The target was an Activator of Hsp90 ATPase-like protein from Alphaproteobacteria.

Target sequence: MINPSSNYAHSVTGLFDVPAEAAFSFMADPVALGQWSLGCMNTQPVNQTGIHSGHSLFDGAQGFFEIDTDSNRLIVDYRLGSLEHMVPRVSARVVPAEICGLGQQQCYVTLTAWRSSDMDDTRWHRLCAAHEAEIYLIKSQCEATYSKV

Starting nanobody, numbered sequentially: DVQLVESGGGLVQPGGSLRLSCAASGFTFSFRLMSWFRQAPGKEREFIGAIGSVYGTTYYAVSEKGRFTISRDNSKNTLYLQMNSLRPEDTAVYYCAAGRYYSRLADPSKYDYWGQGTLVTVSS

Modelled complex:
């Protein structure tokens, strides 16, 4: 039996030892993304509108993205694709851990992707594996950045 | 109680330089994208540039190519704008702003907090 969530969407959650606002700021920074996103490394601005480019560590392909946020709900949407057509199929949600009975210096970060219909199984499974590794990279980098504050 | 207070404005001759400061309080400065805008009389507020919170990546309006430099000092909660080779058309009220969005940086509606502005006059 195929797990329906693994065919349609993938989520991974980490517990970060930083306040939710710090994690939200880190997840919303498109240059910081270039240090943890294996499919979109070494990001840089393309123009003054906030569009950034990066390259896949897997195949070297250039990609483009733009970040949109809802600061009240601590949601970071990643619109991905080409300069002409970007869609919001990756998202991060930050949840203050105190609402789950933990401390104010902690938060959960959930990274979610939704499978595009044009992704074959190899590309989809690679994305899922990348996100599983990336939540550890994000946690480490976010906590290191906060500790310097 | 959020405050952004610009300073460093004044009268300067064409070709001169000026450094503006923006002192921030009432929020965590190091978590915020910060921007400079200006507004000349009878014109809409114009984006100058922005600086990111994590790595200090700078974003500039195309029209400000090479003359202006944005920087920040998170230990002092202060944003800076270094302006060189000033021209009479740079005469405006200069505003700092704090935001959270890296999209549509030039859209003033995307910024949560604004200073009251500092006047820069470039005249002979």
């Amino acid at each position: 039996m195929i797990n329906p969530s693994s065919n349609y969407a993938h989520s991974v959650t980490g517990l970060f030892d930083v306040p939710a606002e710090a994690a939200f700021s880190f997840m919303a920074d498109p240059v910081a993304l270039g240090q943890w996103s294996l499919g979109c490394m070494n990001t840089q601005p393309v123009n003054q509108t906030g569009i950034h480019s990066g390259h896949s560590l897997f195949d070297g392909a250039q990609g483009f993205f733009e970040i949109d946020t809802d600061s009240n709900r601590l949601i970071v949407d990643y619109r991905l694709g080409s300069l002409e057509h970007m869609v919001p199929r990756v998202s991060a949600r930050v949840v203050p851990a105190e609402i789950c009975g933990l401390g104010q210096q902690q938060c959960y970060v959930t990274l979610t992707a939704w499978r595009s219909s044009d992704m074959d199984d190899t590309r989809w499974h690679r994305l899922c594996a990348a996100h599983e590794a990336e939540i550890y990279l994000i946690k480490s980098q976010c906590e290191a950045t906060y500790s310097k504050v | 109680d959020v405050q952004l207070v610009e300073s460093g404005g004044g009268l300067v001759q064409p070709g001169g330089s000026l450094r503006l400061s923006c002192a921030a309080s009432g929020f965590t400065f190091s978590f915020r994208l910060m921007s400079w805008f200006r507004q000349a009389p009878g014109k809409e507020r114009e984006f100058i540039g922005a600086i990111g919170s994590v790595y200090g990546t700078t974003y500039y309006a195309v029209s400000e190519k090479g003359r202006f430099t944005i920087s920040r000092d998170n230990s002092k909660n202060t944003l800076y704008l270094q302006m060189n080779s000033l021209r009479p058309e740079d005469t405006a009220v200069y505003y700092c702003a704090a935001g959270r969005y890296y999209s549509r940086l030039a859209d003033p509606s995307k910024y949560d907090y604004w200073g009251q502005g500092t006047l820069v006059t470039v005249s002979s």

Every structure and binding outcome here was computed, not measured.

The first trial paired two swaps, F31H/S103G. In CDR1, Phe31 rested against the target's Glu21, Ala22 and Tyr146, while in CDR3, Ser103 touched target Glu66 and hydrogen-bonded to the Ile67 backbone. Relative to the start, the pair made the predicted interaction much weaker. His31 lost Tyr146, and Gly103 lost Glu66 but still bonded to Ile67. Either loss could have contributed.

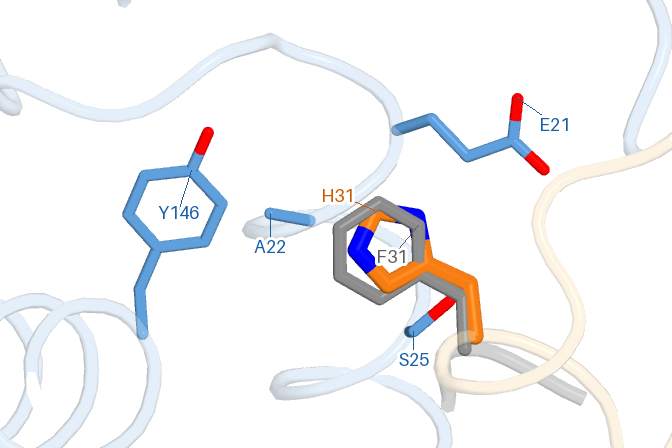
F31H beside target Glu21, Ala22 and Tyr146, with the old side chain in gray, the new one in orange and target residues in blue. These views use one predicted model apiece and draw its polar contacts as dashes; some don't hold up in repeat predictions, and the text doesn't count them.

Y55H changed a CDR2 tyrosine that lay against the target's Val31, Ala32 and Gln35. Its effect on predicted binding was detrimental. Histidine kept the first two contacts but fell short of Gln35, so the smaller ring apparently gave up some packing and offered nothing in return.

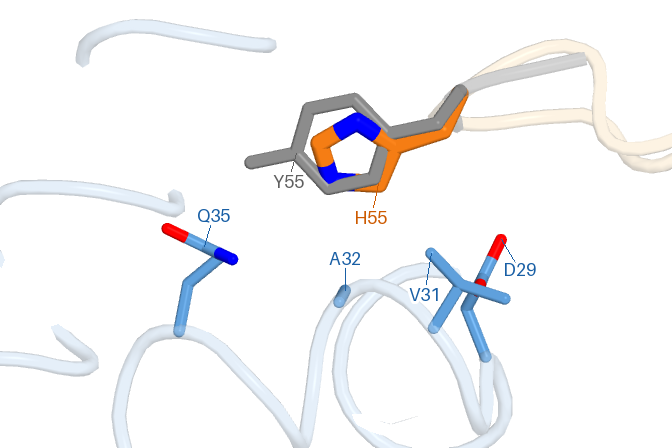
Y55H beside target Asp29, Val31, Ala32 and Gln35.

Y55S replaced the same tyrosine, removing the ring that met target Val31, Ala32 and Gln35. Predicted binding improved, and this became the working design. Ser55 still touched Val31 and now hydrogen-bonded to target Asp29 through both its side chain and its backbone. A short hydroxyl side chain is a good partner for a nearby carboxylate, and these bonds probably outweighed the lost packing.

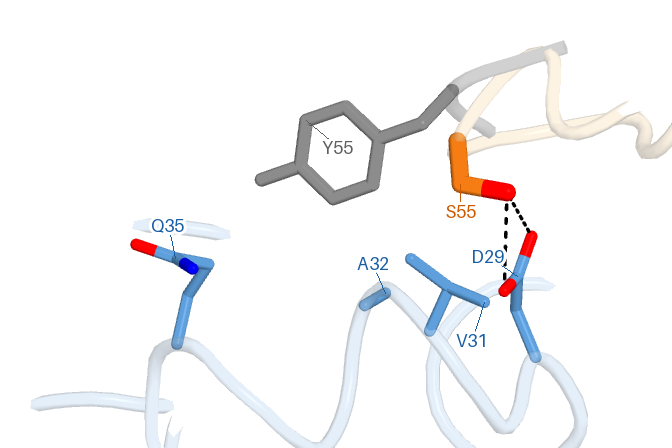
Y55S beside target Asp29, Val31, Ala32 and Gln35.

Next came R32K/Y59F. Arg32 in CDR1 only grazed target Glu21, whereas Tyr59 in CDR2 leaned on target Pro45 and His52 and hydrogen-bonded to that histidine. Compared with the working design, the modelled interaction was far weaker. The variant could not be placed reliably on the target, so there were no trustworthy contacts to explain why. Phenylalanine lacks tyrosine's hydrogen-bonding hydroxyl, but the lysine could also have mattered.

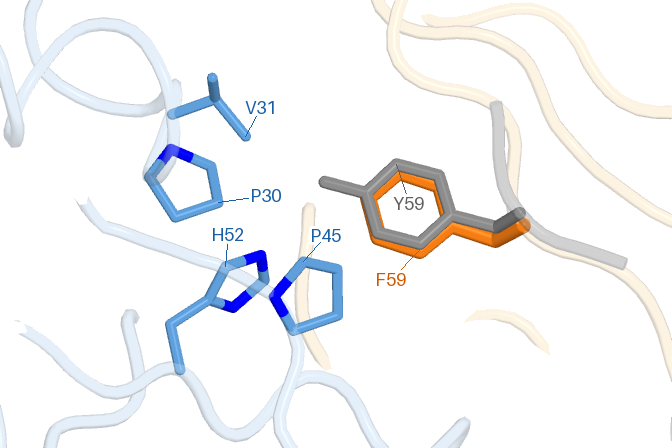
Y59F beside target Pro45 and His52.

R100Y swapped a CDR3 arginine that touched target Phe24 and formed a salt bridge with Glu21. The computed effect on binding was favorable, and the swap joined Y55S in the working design. Tyr100 hydrogen-bonded to Glu21 and fitted against target Glu21, Phe24 and Ser71. Tyrosine may have suited this patch by supplying a broad ring while remaining a polar partner for the glutamate. Contacts also shifted elsewhere, including a new hydrogen bond from binder Ser53 to target Ser25.

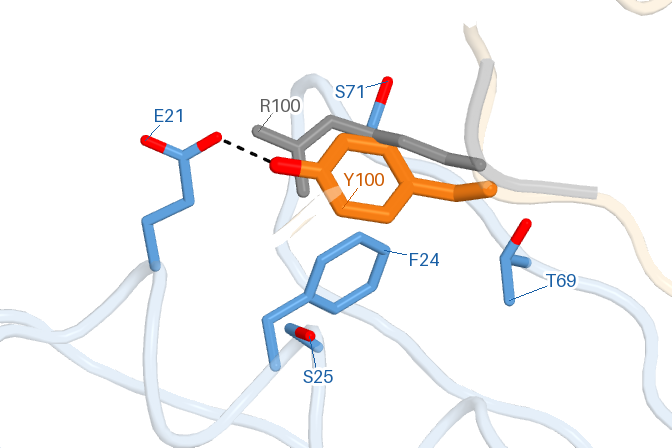
R100Y beside target Glu21, Phe24 and Ser71.

G52S/S53A changed two neighbors in CDR2. Gly52 had little contact with target Asp29, and Ser53 held that bond to Ser25. With the pair, predicted binding improved, and both swaps were carried forward. Ser52 hydrogen-bonded to Asp29, while Ala53 gave up the bond to Ser25. Another hydroxyl at the aspartate was plausibly the better bargain, though neither swap was tested alone.

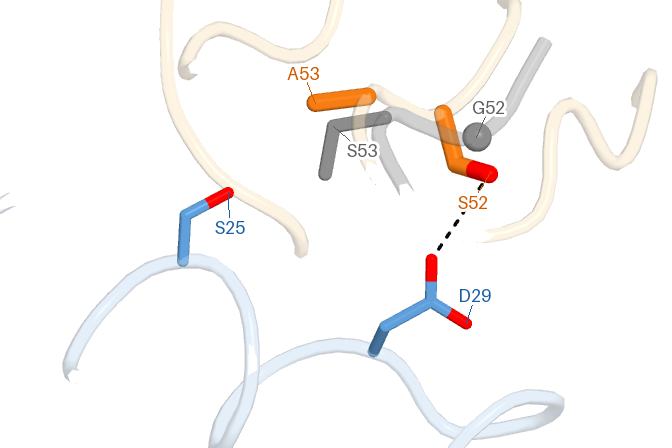
G52S/S53A beside target Ser25 and Asp29.

Y102F removed the hydroxyl from a CDR3 tyrosine that, in the working design, sat against target Asp68. It made the predicted interaction neither stronger nor weaker and was not kept. Phe102 only brushed target Ile67 and Thr69, and binder Ser103 lost a hydrogen bond to Asp68. Those Asp68 contacts therefore seemed to contribute little.

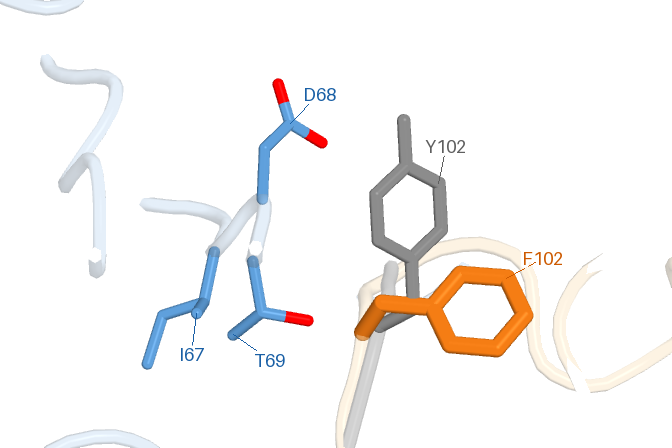
Y102F beside target Ile67, Asp68 and Thr69.

Y100H/S103G altered two CDR3 residues. Tyr100 engaged target Glu21, Phe24 and Ser71, while Ser103 touched target Glu66 and bonded to Ile67 and Asp68. The effect on modelled binding was detrimental. His100 kept Phe24 and Ser71 but lost Glu21, and Gly103 made only glancing contact. A salt bridge that binder Arg32 had by then formed with Glu21 also disappeared. Letting go of the glutamate was a plausible cause, but it could not be separated from removing the serine.

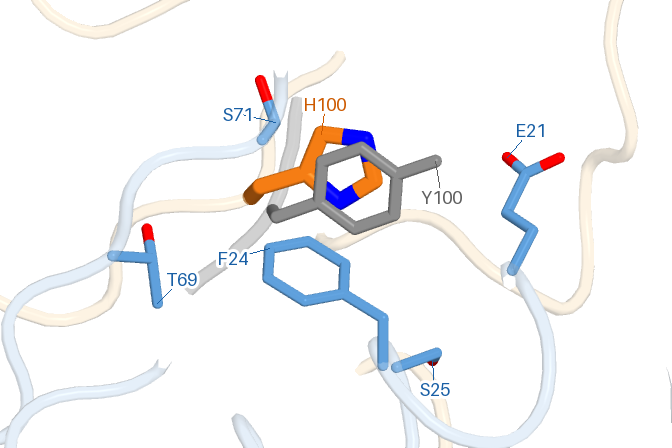
Y100H beside target Glu21, Phe24 and Ser71.

Y100L put a branched, nonpolar side chain in place of the tyrosine spanning target Glu21, Phe24 and Ser71. Predicted binding was severely impaired. Leu100 retained only Phe24, and binder Arg32 again lost its salt bridge. Hydrophobic contact alone appeared insufficient at a site flanked by polar residues.

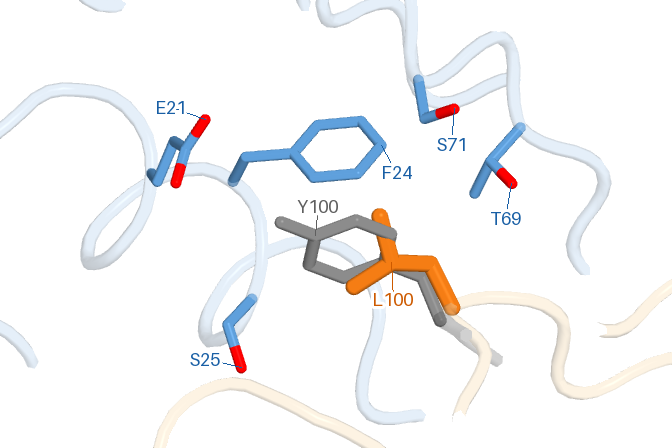
Y100L beside target Glu21, Phe24 and Ser71.

F31I replaced the CDR1 ring that met target Glu21, Ala22 and Tyr146. The computed interaction was about as strong as that of the working design, which stayed unchanged. Ile31 reached the same residues and kept the position's backbone hydrogen bond to target Ser25, suggesting that nonpolar bulk could stand in for an aromatic ring. Binder Arg32 lost its salt bridge here too, so that bridge was probably not essential.

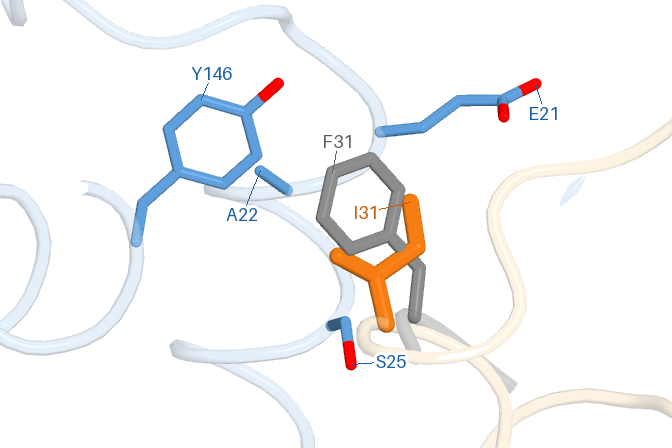
F31I beside target Glu21, Ala22, Ser25 and Tyr146.

Y100H/D112E changed the tyrosine bonded to target Glu21, along with a CDR3 aspartate that just skimmed target Ser71. The effect on predicted binding was unfavorable. His100 again held Phe24 and Ser71 without reaching Glu21, while Glu112 stayed peripheral and binder Tyr101 lost several contacts. Since both His100 variants and Leu100 had lost Glu21, position 100 was the likelier cause, although the pairing left that unproven.

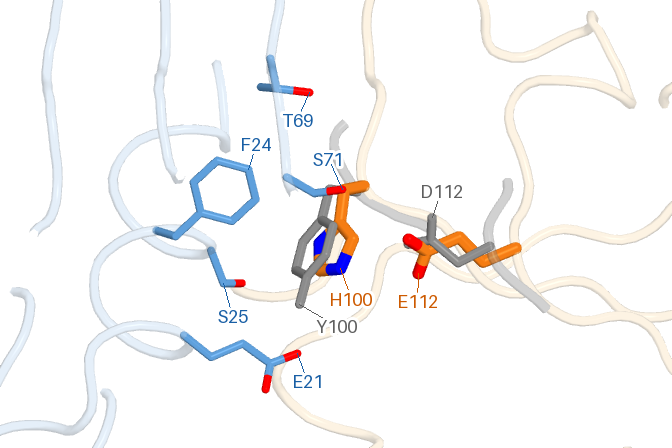
Y100H/D112E with target Glu21, Phe24 and Ser71.

S52N put an amide in place of the CDR2 hydroxyl that bonded to target Asp29. Predicted binding was preserved, and the working design kept its serine. Asn52 also hydrogen-bonded to Asp29 and nestled against it, suggesting that either small hydrogen-bond donor could do the job.

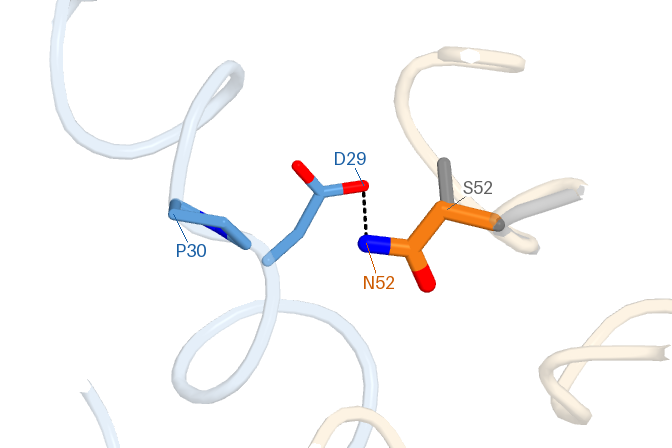
S52N beside target Asp29 and Pro30.

Y59T shortened the CDR2 residue that lay against target Pro45 and bonded to target His52. Relative to the working design, it weakened the modelled interaction. Thr59 lost both partners and made only faint contact with target Gln48. Threonine has a hydroxyl too, but presumably on too short a side chain to span the gap.

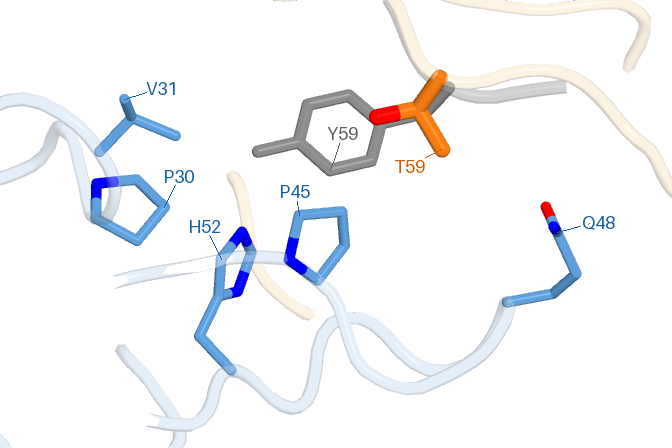
Y59T beside target Pro45, Gln48 and His52.

V54Y enlarged a CDR2 valine tucked against target Ser25, Phe26 and Asp29. Its effect on computed binding was detrimental. Tyr54 touched target Phe26, Asp29, Ala32 and Thr145, with hydrogen bonds to Asp29 and Thr145, so its own contacts did not explain the result. The bulky ring may have nudged the whole nanobody, since binder Arg32 lost its salt bridge and Tyr101 traded target Pro30 and His52 for Asp68.

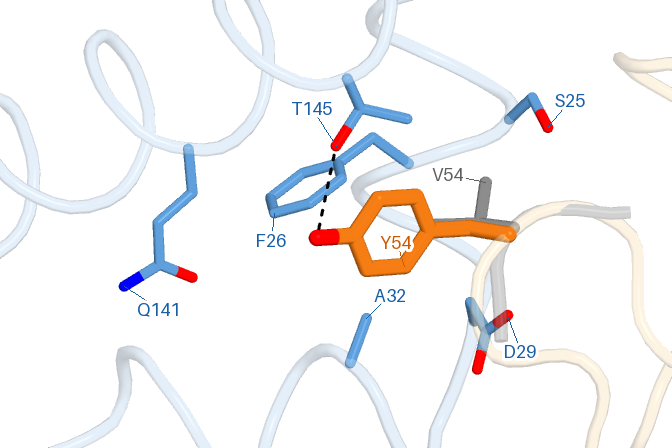
V54Y beside target Ser25, Phe26, Asp29, Ala32 and Thr145.

Y59L exchanged the tyrosine at target Pro45 and His52 for a purely nonpolar residue. Predicted binding was impaired. Leu59 settled against target Gln48 and left both former partners. Together with the threonine result, this suggested that the site favored tyrosine's combination of reach, ring and hydroxyl.

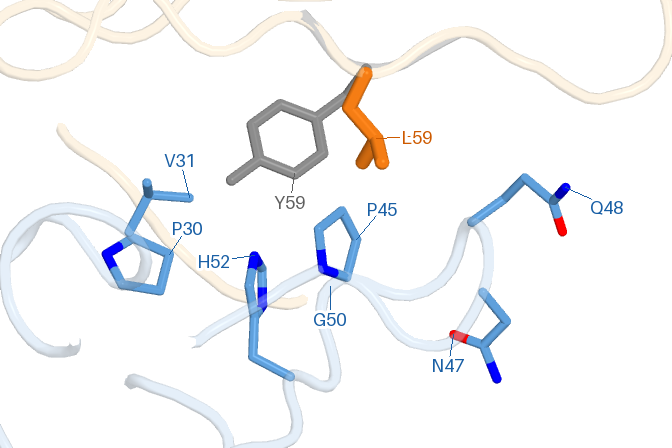
Y59L beside target Pro45, Gln48 and His52.

The best design overall carried G52S/S53A/Y55S/R100Y. It was predicted to bind far better than the start, with a confidently modelled interface.

Final sequence: DVQLVESGGGLVQPGGSLRLSCAASGFTFSFRLMSWFRQAPGKEREFIGAISAVSGTTYYAVSEKGRFTISRDNSKNTLYLQMNSLRPEDTAVYYCAAGYYYSRLADPSKYDYWGQGTLVTVSS

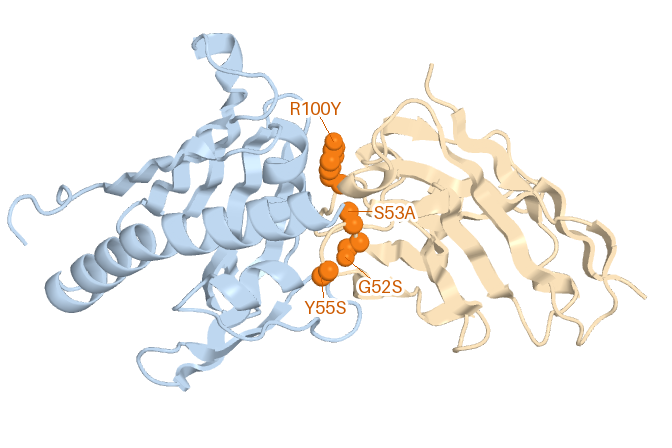
The final complex, with the target in pale blue, the binder in pale orange and the side chains that differ from the start as orange spheres.

Against this target, the predictions favored small hydrogen-bond donors in CDR2 around the target's Asp29: serine at binder position 55 and serine or asparagine at 52, with a compact valine between them at 54. They favored tyrosine at binder position 59, reaching target Pro45 and His52, and at 100, spanning target Glu21, Phe24 and Ser71. Binder position 31 accepted phenylalanine or isoleucine against target Ala22 and Tyr146. In CDR3, Tyr101 and Ser103 made backbone bonds to the target's strand from Glu66 to Thr69, while position 102 did not need its hydroxyl.

The predictions argued against leucine or threonine at binder position 59, leucine at 100, tyrosine at 54 and either tested ring at 55. Histidine at 31 or 100, glycine at 103 and R32K/Y59F also deserved caution, though that evidence came only from paired swaps.